Interviewer: How do you cover a greasy patch bordered by charged side chains? That is the problem on this helical face of the manganese transport regulator from Bacillales.

The target sequence is: MKHVIPISSKRYILEIYLLQEAHGHATISGIAKVLRVTVSAASKMAGKLKTDGYIHFQPYGTVTLTKAGLEIAKKLFQDHQVLMEFYQIIGVEEKLIKKKVREVEMHIGTEVVFKIKSFIENHKKNA

The starting minibinder is: SSRKERIRRVADRALAALRRRYKGKEDSPRFKRQAKLIEDLAEFGEKGDPFLRLILEAIVEALS

Predicted complex (target, then binder):
């Protein structure tokens, strides 16, 4: 059975991963704060992600990624890091980089990411 | 104006900004690589990746 993963699900999966990398844990309140949504909305989406097999979640507990969720998060994180570095290289103000990456990272195609990655590699060789 | 026209317009602004940054050095490898990337992003956006306009706008801001 196919599953096209919704962009909203991808956003949550990546932010859970980022919170774990930054703080060693992710909670519903932490996710809600980063995504600027209500705790109720975050809890509802977490329930969906648990049902879909991407997270382990209990109310008021920590949120962790399943093996399937982690595989998705790592792919999204690779694209996230490529875009972060790209904006830094082209001179986007550091305080704006994360916001601008978040605006596009869930929508950009693999071929575009590959072109950006190639640009970065060539930039490093000729810097 | 269509999506293709809006994307082309932003790409042209990015290229113009790049030329201003590289005035007198448009034959340099660094200019050519950045110009090629801008054109590739525009092409992908014209094919139906509408969020590339946001990336191109970020490039315009960075080069201005």
């Amino acid at each position: 059975m196919k599953h096209v993963i919704p962009i909203s699900s991808k956003r949550y999966i990546l932010e859970i991963y980022l919170l774990q990398e930054a703080h060693g844990h992710a909670t519903i309140s932490g996710i809600a704060k980063v995504l600027r949504v209500t705790v109720s909305a975050a809890s509802k989406m977490a329930g969906k992600l648990k049902t879909d097999g991407y997270i382990h979640f209990q109310p008021y507990g920590t949120v962790t990624l399943t093996k399937a969720g982690l595989e998705i998060a790592k792919k999204l994180f690779q694209d996230h890091q490529v875009l972060m570095e790209f904006y830094q290289i082209i001179g986007v103000e550091e305080k704006l980089i994360k916001k601008k990456v978040r605006e596009v990272e869930m929508h950009i195609g693999t071929e575009v990411v590959f072109k950006i990655k190639s640009f970065i590699e060539n930039h490093k060789k000729n810097a | 104006s269509s999506r293709k026209e809006r994307i082309r317009r932003v790409a042209d602004r990015a290229l113009a900004a790049l030329r201003r940054r590289y005035k007198g050095k448009e034959d340099s490898p660094r200019f050519k690589r950045q110009a090629k990337l801008i054109e590739d992003l525009a092409e992908f956006g014209e094919k139906g990746d509408p969020f590339l306009r946001l990336i191109l706008e970020a490039i315009v801001e960075a080069l201005s």

Designer: Binder helices 2 and 3 lie against the target's nonpolar F86, I90, V104, V112 and F119, and must also accommodate its K100, E111 and K115. Positions up to 64 are the binder's here, and higher numbers are the target's. All structures and binding effects come from computed models of the complex, not from measurements.

Interviewer: What does L37F/F44I/E46L do?

Designer: In helix 2, L37 touches target F86 and F119, F44 meets E111, V112 and K115, and E46 has no stable partner. The mutant outperforms the starting design in silico and becomes the baseline. F37 adds K115 and I116, while I44 gives up K115 and binder K47 forms a salt bridge with E111. Redistributed packing may help, but no single replacement can take the credit.

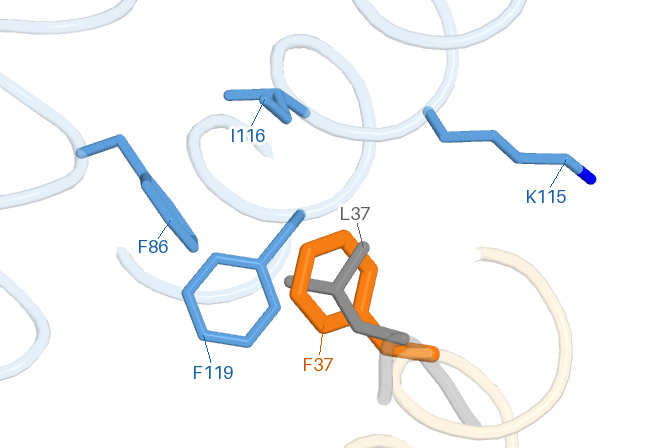
L37F beside target F86, K115, I116 and F119, with the old side chain gray, the new one orange and target residues blue. Dashes in these pictures mark polar contacts in a single prediction; the text follows the consensus of the predictions, so the two can differ.

Interviewer: And E39K?

Designer: E39, in helix 2, makes no lasting contact with the target. Predicted affinity rises sharply, and K39 is carried forward. The lysine finds no partner either, so contacts don't explain the gain. Reversing the charge might improve longer-range electrostatics or the binder's own stability.

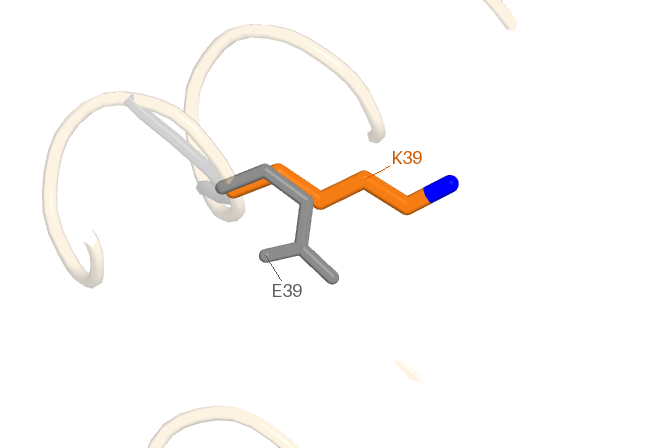
E39K, with no target residue close enough to be drawn.

Interviewer: What about F37L/L52M?

Designer: F37 rests against target F86, K115, I116 and F119, and L52 in helix 3 against V112. The predicted effect is positive, and both replacements enter the baseline. L37 lets go of I116, M52 keeps V112, and binder R33 picks up F119 and N122. Flexible methionine may fit better, though its effect isn't isolated. Evidently position 37 doesn't require a ring.

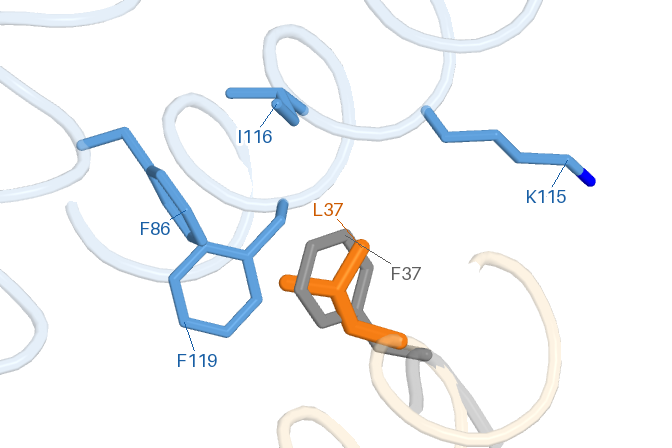
F37L among target F86, K115, I116 and F119.

Interviewer: How does I59G/A62V fare?

Designer: In helix 3, I59 covers target F86 and I90, while A62 tucks against I90 and the loop residues G91 and V92. This mutant badly underperforms in silico, so the baseline stands. It has no reliable predicted pose. Glycine removes a nonpolar side chain and tends to weaken helices, and valine may crowd the loop; either could contribute.

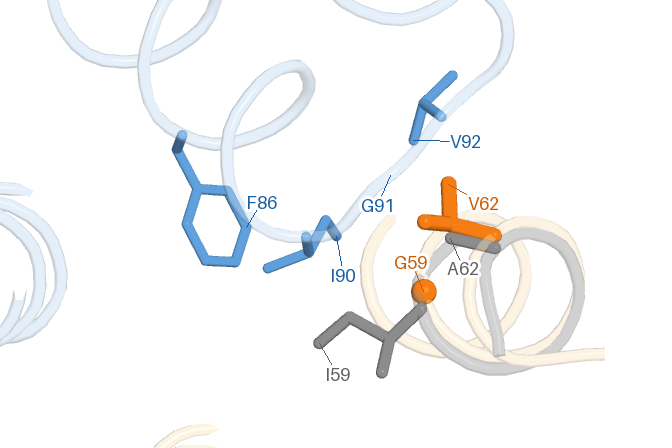
I59G/A62V laid onto the earlier pose, with target F86, I90, G91 and V92.

Interviewer: What happens with A58I?

Designer: A58, also in helix 3, sits against target Y87 and K100. Predicted affinity falls steeply, and alanine stays. The binder adopts another pose, with I58 touching Y87 and I108. The original arrangement probably lacks room for a larger, branched side chain.

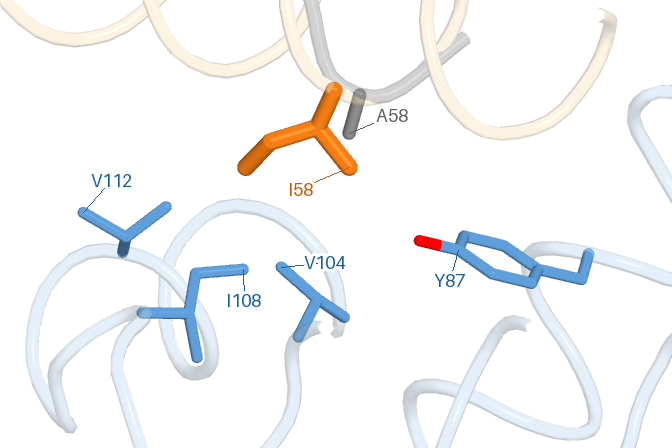
A58I near target Y87, V104, I108 and V112, with the old binder laid onto the new pose.

Interviewer: And F51Y?

Designer: F51 in helix 3 leans on target H107. Predicted affinity is essentially unchanged, so the baseline keeps phenylalanine. Tyrosine makes the same contact, suggesting that the ring does the work and the hydroxyl adds little.

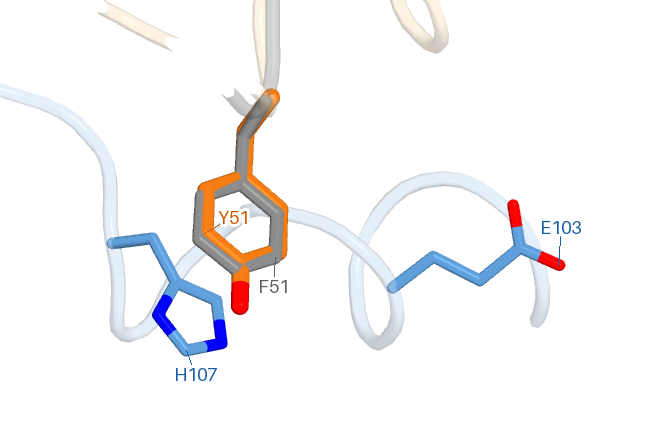
F51Y beside target E103 and H107.

Interviewer: What does I44M do?

Designer: I44 touches target E111 and V112. The replacement is expected to reduce affinity and is dropped. M44 keeps both partners and reaches K115, but binder L37 loses its own contact with that lysine. The longer, more flexible chain may simply compete with its neighbor.

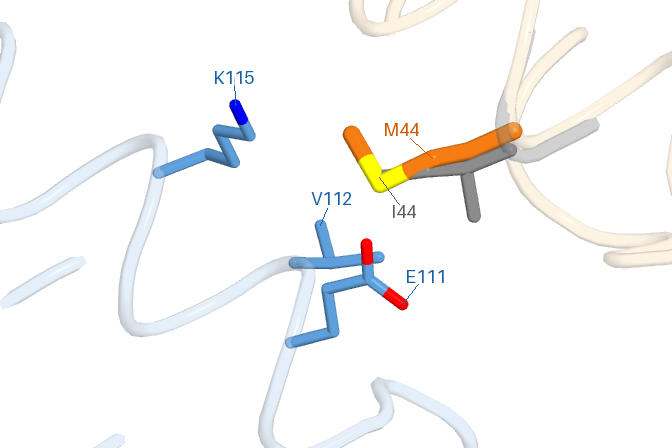
I44M with target E111, V112 and K115.

Interviewer: How about R30M/I55Y?

Designer: R30 in helix 2 hydrogen-bonds to the backbone of target A127, and I55 in helix 3 contacts V104. The predicted effect is strongly negative, and neither is kept. M30 trades the hydrogen bond for contact with H123. Y55 spreads across V104, I108 and V112, while binder M52 loses V112 and A58 loses K100. Tyrosine may displace its neighbors or bury its hydroxyl unfavorably, but the missing arginine could matter too.

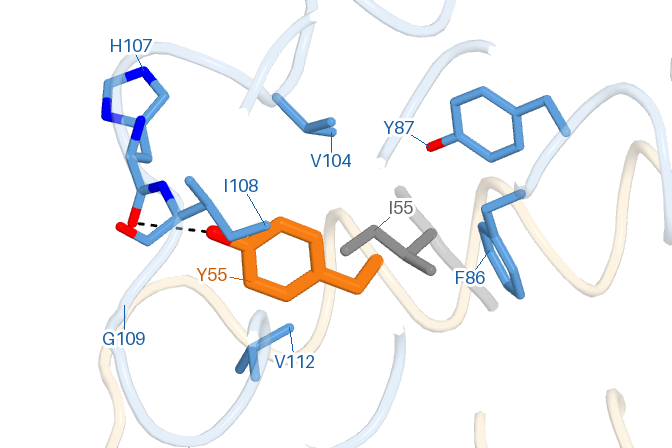
I55Y amid target residues including V104, I108 and V112.

Interviewer: What comes of R33H/L37F/F51Q?

Designer: R33 lies against target F119 and N122, L37 against F86, K115 and F119, and F51 against H107. The mutant underperforms by a wide margin in silico and is set aside. No dependable pose emerges. Since an earlier baseline accommodates F37, suspicion falls more on H33 or the lost ring at 51.

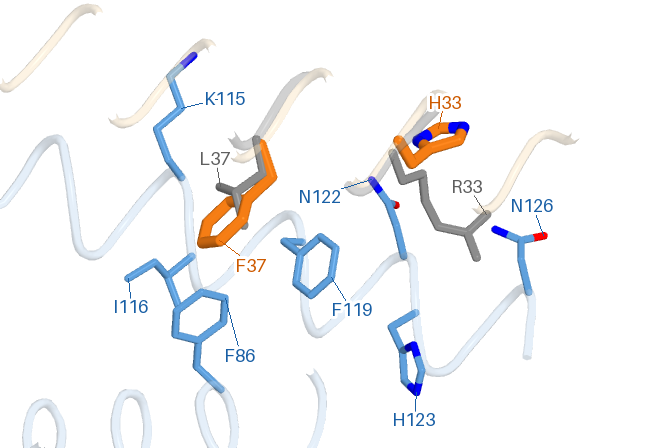
R33H/L37F laid onto the earlier pose, near target F86, K115, F119 and N122.

Interviewer: And R33N/M52V/I55W?

Designer: R33 meets target F119 and N122, M52 meets V112, and I55 meets V104. Predicted affinity falls, leaving the baseline as it is. N33 hydrogen-bonds to N122 and the F119 backbone, and W55 spans L83, V104, I108, V112 and I116. However, V52 only grazes V112, and binder A58, I59 and A62 lose K100, I90 and G91, respectively. Tryptophan may wedge that end of helix 3 away, although its effect can't be separated from the others.

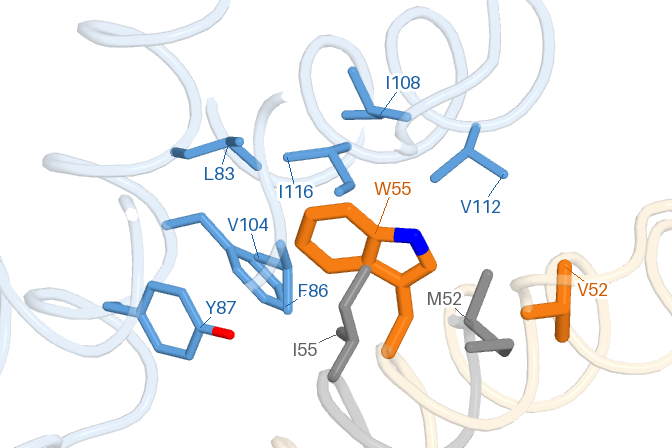
M52V/I55W with target L83, V104, I108, V112 and I116.

Interviewer: What about L37W/F51N/A58V?

Designer: L37 contacts target F86, K115 and F119, F51 contacts H107, and A58 contacts Y87 and K100. The combination is expected to reduce affinity greatly and isn't adopted. The binder's placement is too uncertain to read contacts from. Extra bulk at 37 or 58, or losing the ring at 51, could each be responsible.

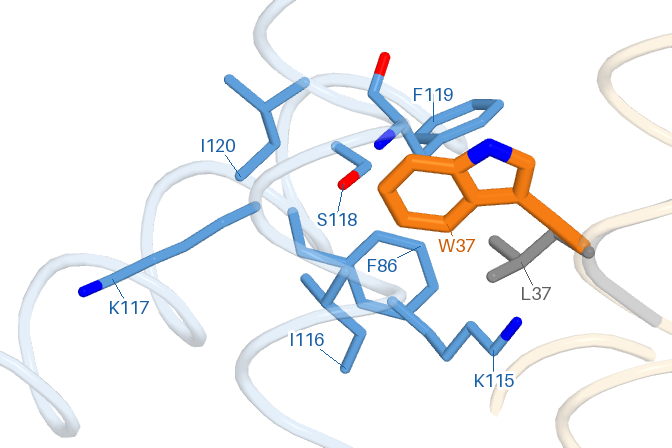
L37W laid onto the earlier pose, near target F86, K115, I116 and F119.

Interviewer: How does I44H/A58F compare?

Designer: I44 rests on target E111 and V112, and A58 on Y87 and K100. Predicted affinity falls sharply, so both original residues remain. The binder docks differently, with H44 on F119 and F58 on V104 and I108. As with A58I, enlarging 58 accompanies a changed pose, which suggests crowding, though the more polar histidine may contribute.

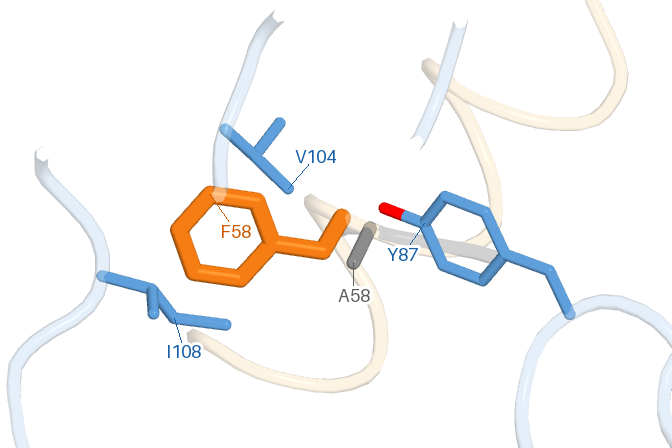
A58F near target Y87, V104 and I108, with the old binder laid onto the new pose.

Interviewer: What does R30L/A62V do?

Designer: R30 bonds to the backbone of target A127, while A62 nestles by I90, G91 and V92. The predicted effect is large and negative, and the baseline holds. L30 moves to F119, and V62 touches Y87, I90 and V92. Binder R21 and Q34 gain I90, but M52 loses V112 and L54 loses V104. Valine may tilt helix 3, or the lost hydrogen bond may let the binder slip.

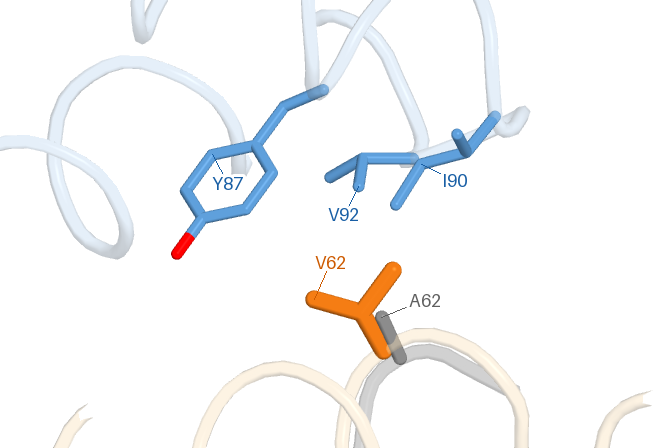
A62V beside target Y87, I90 and V92, with the old binder laid onto the new pose.

Interviewer: And R33N/Q34Y?

Designer: Both helix 2 residues touch target F119, and R33 also reaches N122. This mutant outperforms the baseline in silico and takes its place. N33 keeps those contacts and adds hydrogen bonds to N122 and the F119 backbone, while Y34 bridges I90 and F119. Binder P29, R30 and L37 gain N126, H123 and I116, respectively, though I59 and A62 lose some packing. A short amide beside a broad ring plausibly seats helix 2 better, but neither is tested alone.

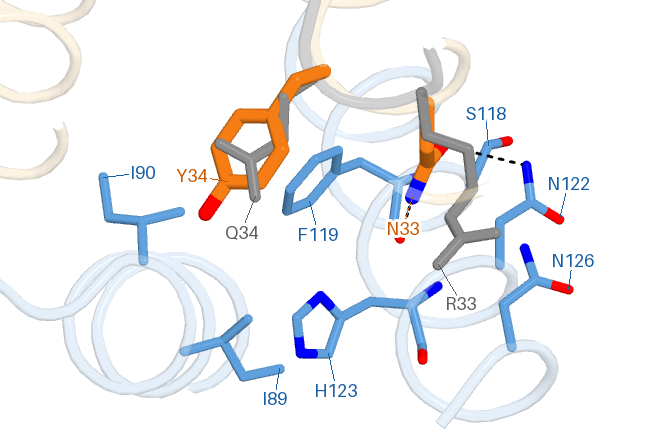
R33N/Q34Y with target I90, F119, N122, H123 and N126.

Interviewer: What does F51Y do on this baseline?

Designer: F51 still lies against target H107. The predicted effect is about neutral, and F51 stays. Y51 retains the packing and now hydrogen-bonds to H107. That bond may only repay the cost of taking both groups away from water.

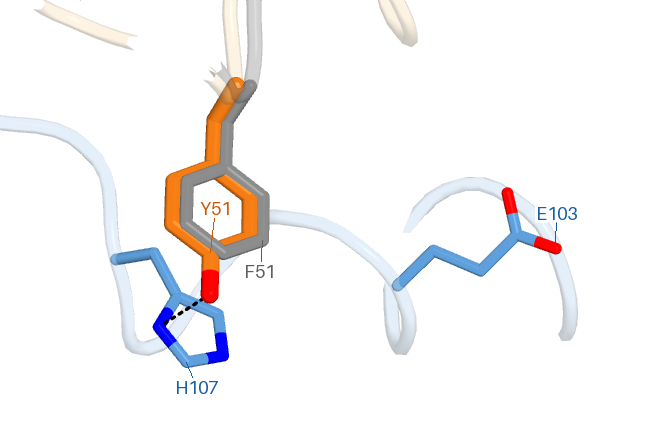
F51Y next to target E103 and H107.

Interviewer: How about D40E?

Designer: D40 in helix 2 lies along target K115 and forms a salt bridge with it. The mutant performs about equally in silico, so aspartate remains. E40 preserves both interactions, suggesting that charge matters more than length. Binder K36 no longer sits near the similarly charged K115, but L37 loses I116, and these shifts may cancel.

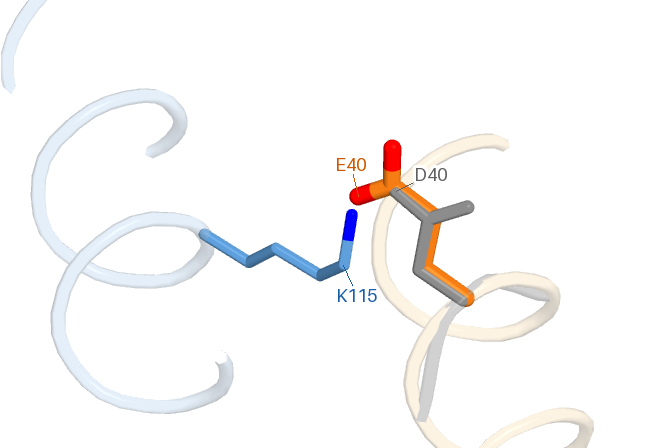
D40E beside target K115.

Interviewer: And Y34G/E61N?

Designer: Y34 covers target I90 and F119, and E61 in helix 3 forms a salt bridge with K100. The pair is expected to reduce affinity and is left out. G34 scarcely reaches F119 and N61 has no stable partner, although binder A62 regains V92. Lost ring packing, the lost charge pair and glycine's flexibility are all plausible causes.

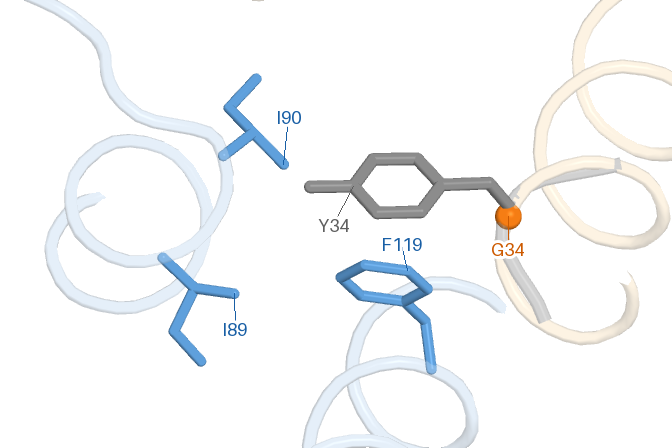
Y34G with target I89, I90 and F119.

Interviewer: Which design is best overall?

Designer: The one carrying R33N/Q34Y/E39K/F44I/E46L/L52M. It far outperforms the start in silico, and its interface is confidently predicted.

Its sequence is: SSRKERIRRVADRALAALRRRYKGKEDSPRFKNYAKLIKDLAEIGLKGDPFMRLILEAIVEALS

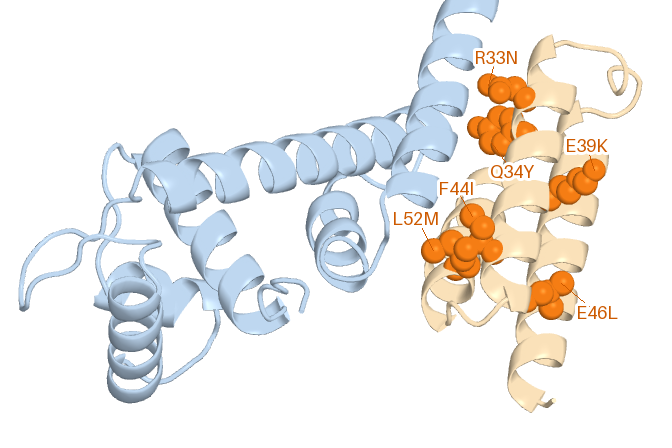
The final complex, with the target pale blue, the binder pale orange and side chains that differ from the start as orange spheres.

Interviewer: So what does this target want from a binder?

Designer: The predictions favor a nonpolar core of moderate size: binder L37 against target F86, I116 and F119, I44 and M52 against V112, L54 and I55 against V104, and I59 against F86. Rings suit the edges, with Y34 across I90 and F119, and either phenylalanine or tyrosine at 51 against H107.

Around that core, they favor a short amide at 33 for target N122 and the F119 backbone, an acid of either length at 40 for K115, and glutamate at 61 for K100. Lysine at 39 is strongly favored over glutamate despite making no steady contact.

They disfavor enlarging binder A58 or putting methionine at 44. Large aromatics at 55, valine at 62, glycine at 34 or 59, amides at 51 and nonpolar replacements of R30 also look best avoided, though that evidence comes only from combined replacements. In these models, a side chain that reaches more of the target is often a poor trade when its neighbors lose their hold.